The target is a cupin domain-containing protein from Erwinia tracheiphila.

Target sequence: MKIPMSEINLSLDGIKMLVPMLGLEKLGTNIGVSKFSVDKNTCTPVDVHDDHEIWFIHEGEGLLTLDGEDKIARMGDFLYFKPNSKHTILNTSSSQLCIISIWWINA

Starting nanobody, numbered sequentially along the chain rather than by an antibody scheme: QVQLVESGGGLVQVGGSLRLSCVVSGSQVHLFSMGWYRQAPGKRREMVADISSGDVAFYAGSVKGRFTISRDNAKKTSYLQMNNVKPEDTGVYYCRLRGAFTYWGQGTQVTVSS

The two are predicted to dock like this:
């Protein structure tokens, strides 16, 4: 069964976001899930939170800055962000950068 | 555009109660998790409570049983009821909205005095 997704109209310029239309906690988990796409020459906001987070690079590539260190992230990569890490990615390609995000909070 | 505005902070006596509110501007707020975080001087911002879009609440161990988070989607508001407050509850309280990215309010000061 597909999880219903909604496009968020609160998007940043050059970023399109999809989030579940239902709380996934109703399925017995406290995991958050989103998909977002990043236009060429667009950078995501610098994000910092105590969530554990995984990004899967579904399509494209970009320059990840993680706690001030730059590295290339490519299609097929899984990226883990430990709590309170500073992370952002710049789409350095000529096509869309598409990322699936999974995050959770340990209480 | 998303904006988060906290209110309800102030001075409270040890063992007392205080209620914080966060009003969120923007559409589709009901699809986001909403939370409260706090930061004491010289420390990292830490989770206090989080409430999912499905109204499932999670708490830090240090506040469990004393604090209650709730949300009113019609008013686009989250609430943090702080009961039996302790000196270690002193700090700046930030509301959080979480979707693909994290949105933070400007914070409201809570000071617990003996």
């Amino acid at each position: 069964m597909k999880i219903p997704m909604s496009e968020i109209n609160l998007s940043l310029d050059g970023i399109k976001m999809l989030v579940p239309m239902l709380g996934l906690e109703k399925l017995g988990t406290n995991i958050g899930v989103s998909k977002f796409s990043v236009d060429k020459n667009t950078c995501t906001p610098v994000d910092v939170h105590d969530d554990h987070e995984i990004w899967f690079i579904h399509e494209g590539e970009g320059l990840l800055t993680l706690d001030g260190e730059d590295k290339i992230a490519r299609m097929g990569d899984f990226l883990y962000f430990k709590p309170n890490s500073k992370h952002t990615i710049l789409n350095t390609s000529s096509s869309q950068l598409c990322i699936i995000s999974i995050w959770w909070i340990n209480a | 555009q998303v904006q988060l505005v906290e209110s309800g902070g102030g001075l409270v006596q040890v063992g007392g109660s205080l209620r914080l509110s966060c009003v969120v501007s923007g559409s589709q707020v009901h699809l986001f998790s909403m939370g409260w975080y706090r930061q004491a001087p010289g420390k990292r911002r830490e989770m206090v409570a989080d409430i999912s879009s499905g109204d499932v609440a999670f708490y830090a161990g240090s506040v469990k049983g004393r604090f209650t988070i709730s949300r009113d989607n019609a008013k686009k508001t989250s609430y943090l009821q702080m009961n039996n407050v302790k000196p270690e509850d002193t700090g700046v309280y930030y509301c959080r909205l979480r979707g693909a990215f994290t949105y933070w309010g400007q914070g409201t000061q809570v000071t617990v005095s003996s």

All structures and outcomes described here are computed predictions, not measurements.

## Variant 1: F101V

The binder's Phe101, in CDR3, lies against target Ile15, Met17, Phe36, Thr44 and Pro45. Scoring F101V suggests poorer binding to the target, and the starting design remains the running best. The variant cannot be placed reliably, probably because valine is too small to fill the largely hydrophobic pocket that holds the ring.

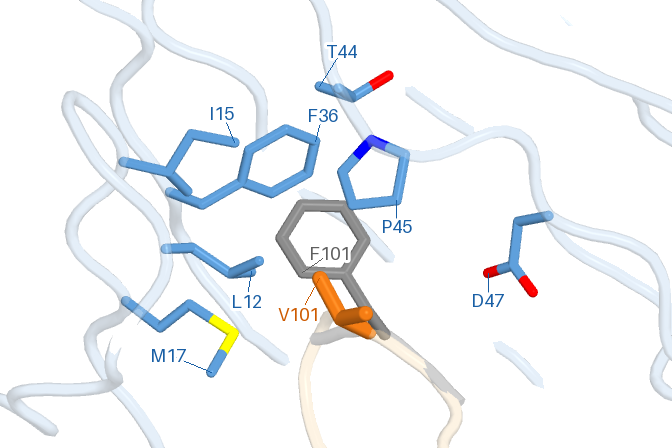
F101V, with the old side chain in gray, the new one in orange and target residues, including Ile15, Met17 and Phe36, in blue. In every panel, a dashed line is a polar contact in that particular model; some don't hold up in repeat predictions, and the text doesn't count them.

## Variant 2: S27G/Y59I

Binder Ser27, in CDR1, grazes target Asn9 and Leu10, while Tyr59, in CDR2, makes no consistent contact. Once S27G/Y59I is introduced, the predicted interaction persists essentially unaltered, and the edits are not kept. Gly27 still skims Asn9 and Ile59 stays clear of the target. Binder Gln28 loses hydrogen bonds to target Ser6 and Glu7, and binder Phe58 leaves target Asn30, apparently at little cost.

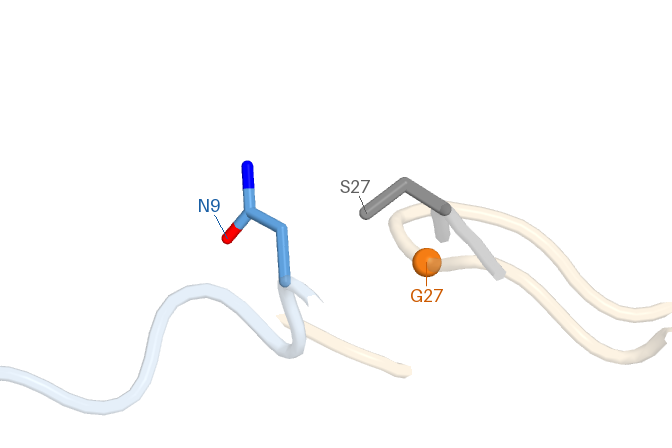
S27G near target Asn9, with the old binder laid onto the new pose.

## Variant 3: G54A/Y103I

Binder Gly54, in CDR2, lightly contacts target Gly23 and Glu25, and Tyr103, in CDR3, brushes target Leu10 and Met17. For the G54A/Y103I variant, predicted binding stays about the same, so neither edit is retained. Ala54 reaches target Lys26 and Ile103 keeps a marginal contact with Leu10. Both positions seem peripheral in this pose.

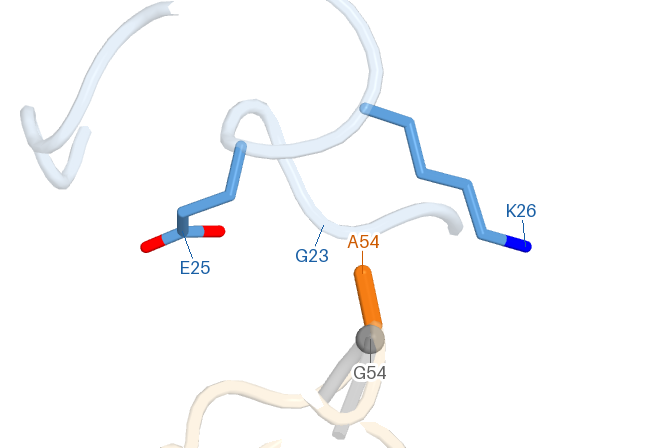
G54A beside target Gly23, Glu25 and Lys26.

## Variant 4: Q28R/R98P

Binder Gln28, in CDR1, hydrogen-bonds to target Ser6 and the backbone of Glu7 and Asn9, and rests on Ile8. Binder Arg98, in CDR3, forms salt bridges with target Asp51 and Glu53 and lies against Trp103. Relative to the running best, Q28R/R98P seems in the model to disfavor complex formation and is dropped. No dependable pose emerges. Proline removes a charge that complements the acidic residues and constrains the loop, a plausible cause, although the edits are not separated.

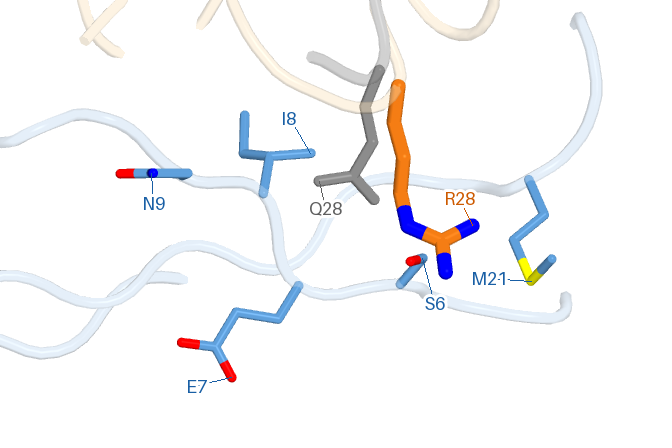
Q28R with target Ser6, Glu7, Ile8, Asn9 and Met21.

## Variant 5: Q28N

This edit shortens binder Gln28, which bonds to target Ser6, Glu7 and Asn9 and contacts Ile8. Applied to this binder, Q28N is predicted to be neutral for binding and is not kept. Asn28 retains only the Ile8 contact, suggesting that the hydrogen bonds add little, perhaps because water can satisfy the same groups.

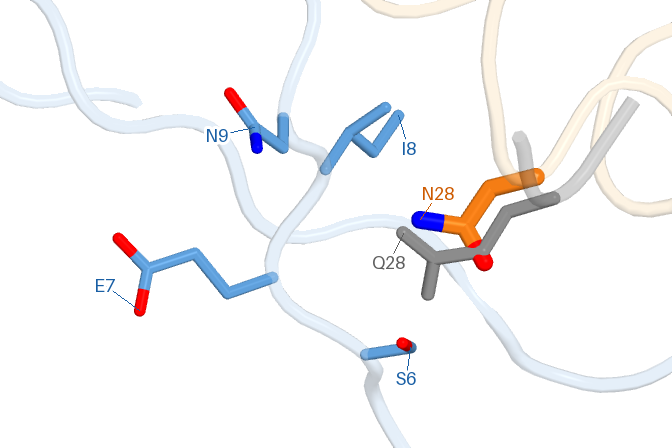
Q28N alongside target Ser6 to Asn9.

## Variant 6: Q28L/F58Y

Binder Gln28 again starts with its contacts along target Ser6 to Asn9, and Phe58, in CDR2, rests against target Asn30. Swapping in Q28L/F58Y is expected to leave an equally good binder, and the running best stands. Leu28 contacts Ile8, Tyr58 stays on Asn30, and the binder's Gly99 backbone gains a hydrogen bond to target Trp103. Position 28 again appears not to need a polar side chain.

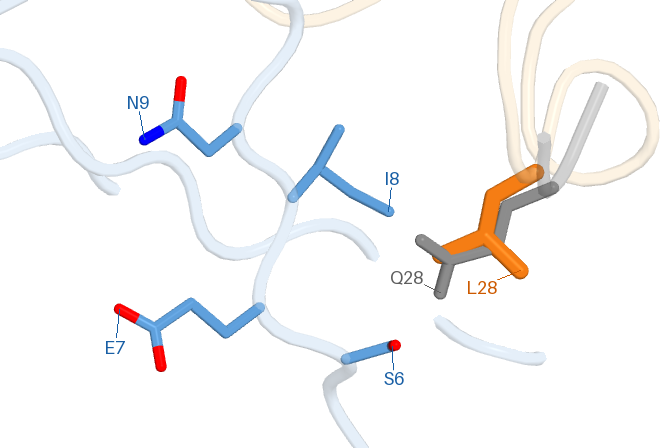
Q28L alongside target Ser6 to Asn9.

## Variant 7: A100M/F101S

In CDR3, binder Ala100 touches target Met17, and Phe101 occupies the pocket lined by Ile15, Met17 and Phe36. Scoring A100M/F101S suggests poorer binding, and the pair is discarded. The model finds no trustworthy arrangement of the complex. As with valine, a small residue at 101 probably leaves the pocket unfilled; any effect of Met100 is unresolved.

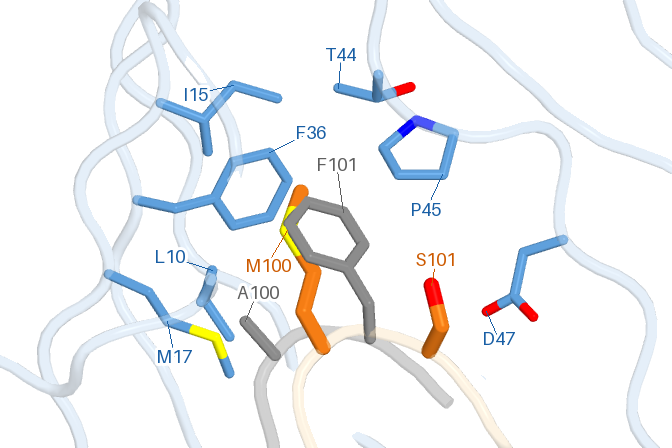
A100M/F101S with target residues including Ile15, Met17 and Phe36.

## Variant 8: S33L

Binder Ser33, in CDR1, makes only glancing contact with target Trp103. Once S33L is introduced, the predicted interaction weakens, and serine is retained. The variant has no well-defined pose. The slight original contact does not explain the loss, though leucine may be too bulky for the space.

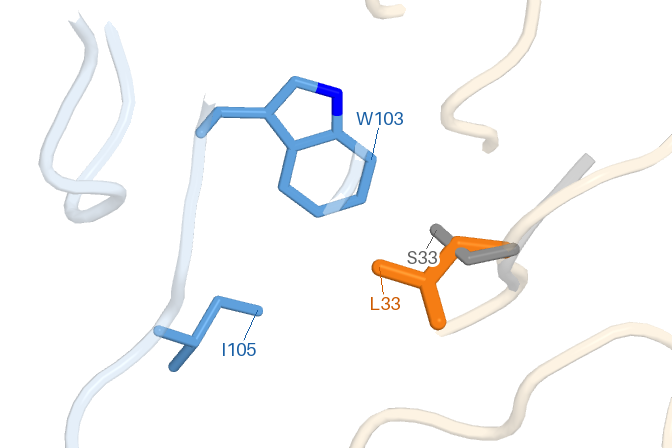
S33L near target Trp103 and Ile105, with the variant laid onto the earlier design's pose.

## Variant 9: F32L/V56T

Binder Phe32, in CDR1, contacts target Ile8 and Leu10, and Val56, in CDR2, lies against target Glu25. For the F32L/V56T variant, predicted binding improves, making it the running best. Leu32 sits against Leu10 and Val19, while Thr56 adds a hydrogen bond to Glu25. Binder Ala100 gains target Phe36, and binder Asp50 loses target Ile105. A better hydrophobic fit and a hydroxyl beside the carboxylate could each contribute.

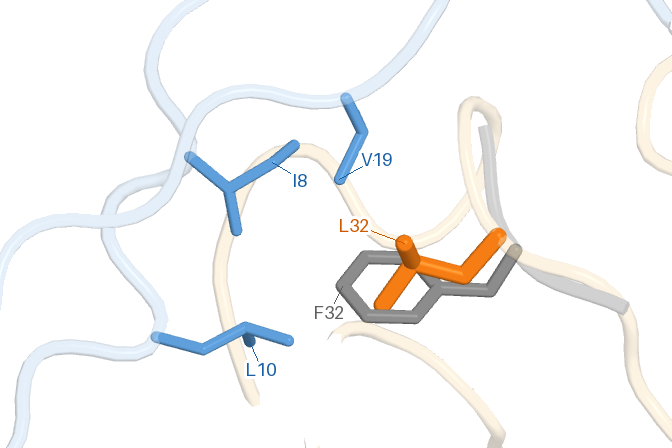
F32L with target Ile8, Leu10 and Val19.

## Variant 10: R96V/T102E

In CDR3, binder Arg96 forms a salt bridge with target Asp51. Binder Thr102 hydrogen-bonds to target Asp47 through both side chain and backbone and touches His49. Relative to the running best, R96V/T102E is predicted to strongly disfavor complex formation and is dropped. No reliable pose remains. Glu102 would put a negative charge beside Asp47 just as a nearby positive charge is removed, so repulsion is a likely cause, but neither edit is tested alone.

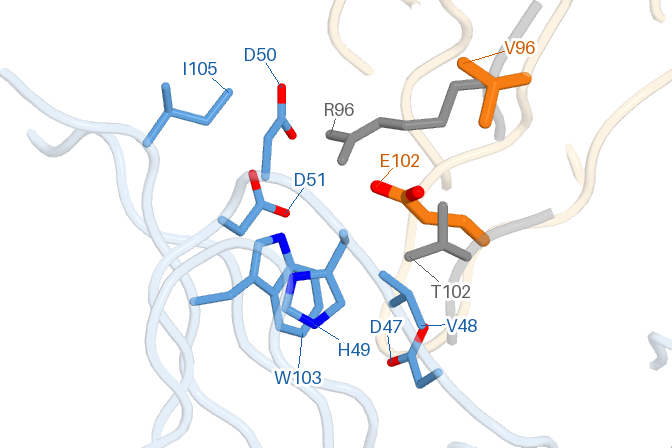
R96V/T102E with target residues including Asp47, His49, Asp50 and Asp51.

## Variant 11: Q28L/A100P

Binder Gln28 now bonds to the backbone of target Glu7 and Asn9 and touches Ile8, while Ala100 contacts target Met17 and Phe36. Applied to this binder, Q28L/A100P is predicted to be detrimental to binding and is not kept. Leu28 retains Ile8, and Pro100 contacts Met17, Val19, Ser34 and Trp103. Binder Arg98 gains target Asn30 and Ile105 but loses its salt bridge to Glu53. Since Leu28 is tolerated in variant 6, distortion of CDR3 by proline is the likelier explanation.

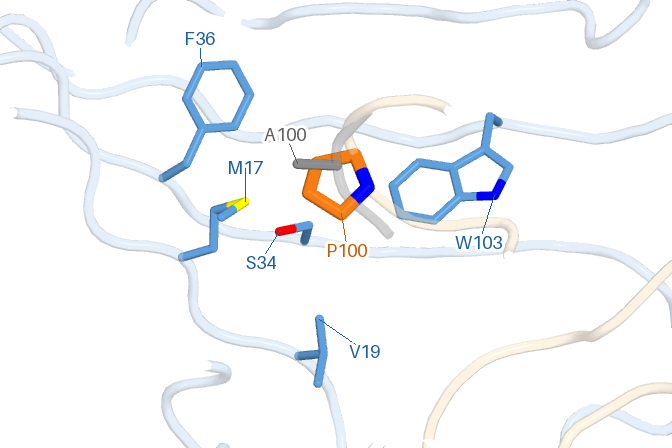
A100P among target Met17, Val19, Ser34, Phe36 and Trp103.

## Variant 12: T56I/Y103I

Binder Thr56 hydrogen-bonds to target Glu25, and Tyr103 rests on target Leu10. Swapping in T56I/Y103I is expected to leave an equally good binder, so the running best is unchanged. Both isoleucines keep the same neighbors, and other small contacts shift in both directions. The Thr56 hydrogen bond disappears, but the binder's Gly54 backbone now bonds to Glu25, which may compensate.

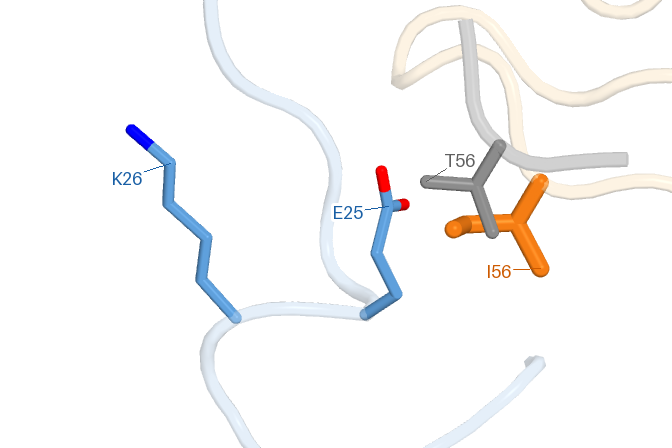
T56I beside target Glu25 and Lys26.

## Variant 13: F58I

In the running best, binder Phe58 lies against target Glu25. Scoring F58I suggests better binding, and the edit is carried forward. Ile58 only skims target Asn30, while binder Asp50 regains contact with target Ile105. The direct contacts do not explain the gain; removing the ring may let CDR2 settle more comfortably.

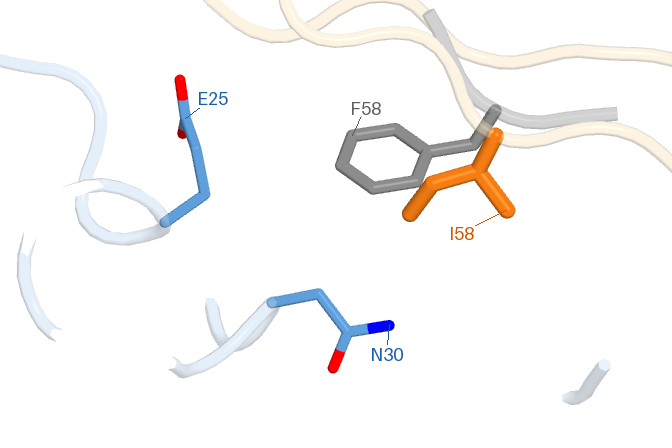
F58I near target Glu25 and Asn30.

## Variant 14: T56S/R96I

Binder Thr56 hydrogen-bonds to target Glu25, and Arg96 pairs with target Asp51. Once T56S/R96I is introduced, the predicted interaction strengthens, and this variant becomes the running best. Ser56 touches Glu25 without the hydrogen bond, and Ile96 has no consistent contact.

The gains are in the binder's framework: Tyr37 bonds to the backbone of target Asp50, and Arg44 forms a salt bridge with that aspartate and contacts target Asn84. Binder Met47 leaves target Ile105. A shift in docking may account for the improvement, though neither edit can be credited alone. Arg96 appears dispensable here, which points toward Glu102 as the main problem in variant 10.

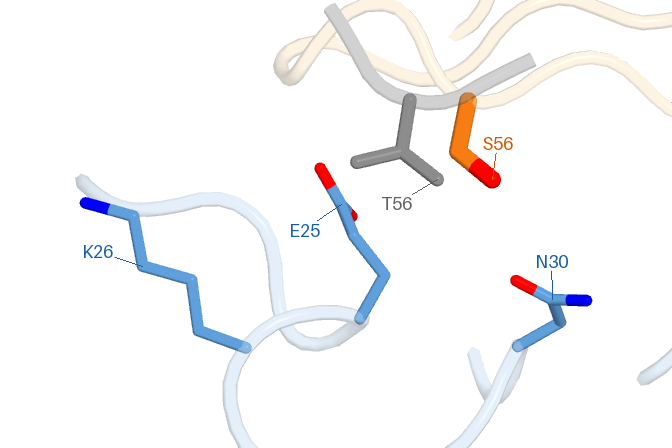
T56S with target Glu25, Lys26 and Asn30.

## Variant 15: S52D/I58S

In CDR2, binder Ser52 hydrogen-bonds to target Glu25, and Ile58 now nestles against target Asn30, Ile105 and Ala107. For the S52D/I58S variant, predicted binding deteriorates sharply, and both edits are dropped. Asp52 sits close to the like-charged Glu25, and Ser58 loses steady contact, although binder Met47 regains Ile105. Repulsion and lost hydrophobic packing probably compound each other.

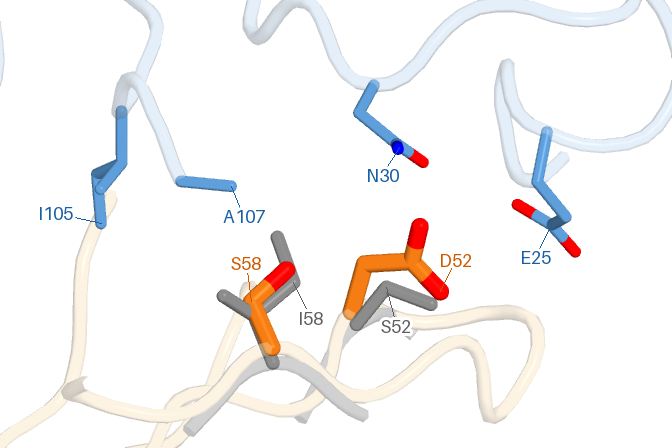
S52D/I58S with target Glu25, Asn30, Ile105 and Ala107.

## Variant 16: S52E/F101W

Binder Ser52 bonds to target Glu25, and Phe101 fills its pocket, which now includes target Leu12. Relative to the running best, S52E/F101W seems in the model to disfavor complex formation and is not kept. Glu52 contacts Glu25 and Asn30, again bringing negative charges together. Trp101 stays in the pocket, trading Thr44 for Asp47, while binder Gln1 loses its bond to target Ser11 and binder Tyr103 leaves Leu12. Repulsion would fit both acidic replacements at 52, leaving the effect of tryptophan uncertain.

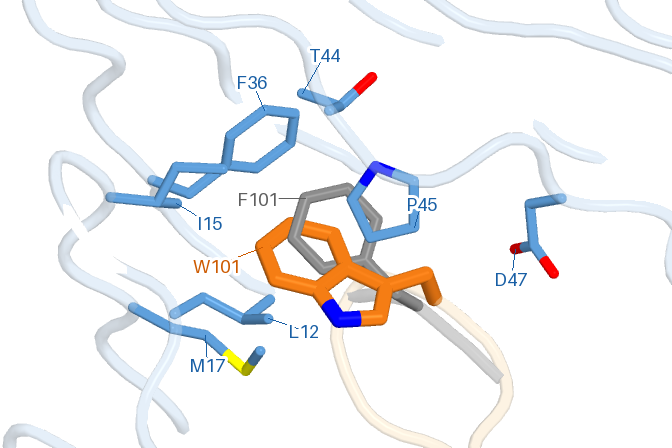
F101W among target residues including Leu12, Ile15, Met17, Phe36 and Asp47.

## Variant 17: L31Y/G54F

Binder Leu31, in CDR1, contacts target Ile8, Val19 and Met21, and the Gly54 backbone hydrogen-bonds to target Glu25. Applied to this binder, L31Y/G54F is predicted to be detrimental to binding and is discarded. Tyr31 exchanges Val19 for Ser6, and binder Gln28 loses Ile8. Phe54 lies along target Met21, Leu22 and Gly23 without the Glu25 bond. The rings may displace better-fitting contacts, though their separate effects are unknown.

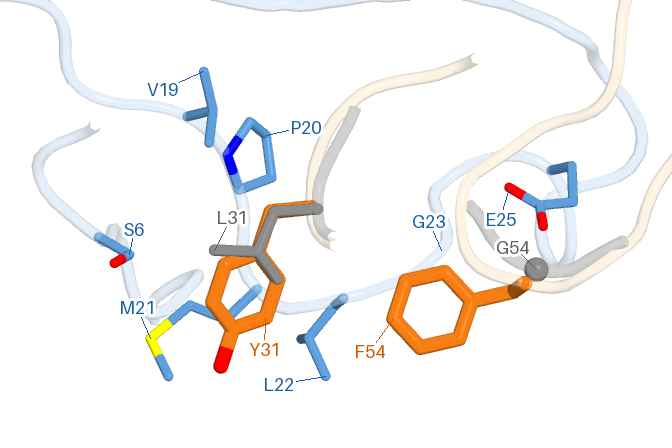
L31Y/G54F with target residues including Ser6, Val19, Met21, Leu22 and Glu25.

## Variant 18: R98K

Binder Arg98 forms salt bridges with target Asp51 and Glu53, hydrogen-bonds to His49 and lies against Trp103. Swapping in R98K is expected to leave an equally good binder, and arginine is retained. Lys98 keeps the Asp51 salt bridge and touches His49 and Trp103, but no longer pairs with Glu53. The binder's Gln1 bond to target Ser11 and Tyr103 contact with target Leu12 also lapse. A long, positive side chain seems sufficient.

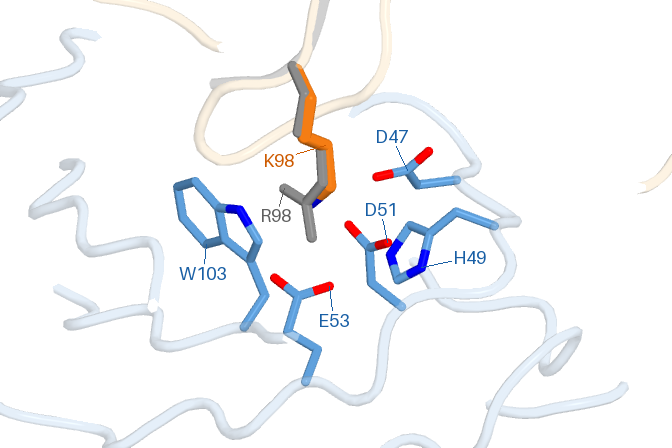
R98K with target Asp47, His49, Asp51, Glu53 and Trp103.

## Final design and target preferences

The best design overall is variant 14, which carries F32L/V56S/F58I/R96I relative to the start. It has a confidently modelled interface and is predicted to bind far better than the starting nanobody.

Final sequence: QVQLVESGGGLVQVGGSLRLSCVVSGSQVHLLSMGWYRQAPGKRREMVADISSGDSAIYAGSVKGRFTISRDNAKKTSYLQMNNVKPEDTGVYYCILRGAFTYWGQGTQVTVSS

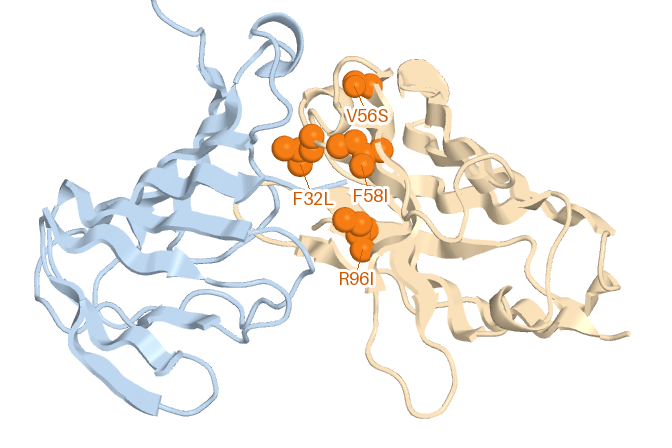
The final complex, with the target in pale blue, the binder in pale orange and side chains that differ from the start as orange spheres.

The predictions favor an interface anchored by CDR3. Binder position 101 suits phenylalanine in the pocket around target Ile15, Met17 and Phe36. Position 98 suits arginine or lysine facing target Asp51, and position 102 a neutral hydrogen-bonding residue, threonine, facing target Asp47. Position 96 needs no charge in the final pose, where framework Tyr37 and Arg44 engage target Asp50.

Around this core, the favored design has leucines at binder positions 31 and 32 against target Val19, isoleucine at 58 against target Ile105 and Ala107, and small neutral residues at 52, 54 and 56 around target Glu25. Binder positions 28, 56 and 103 tolerate some variation.

The clearest things to avoid are a small side chain at 101 and leucine at 33. Paired edits also argue, less directly, against acidic residues at 52 or 102, proline at 98 or 100, serine at 58, and aromatic rings at 31 and 54 together.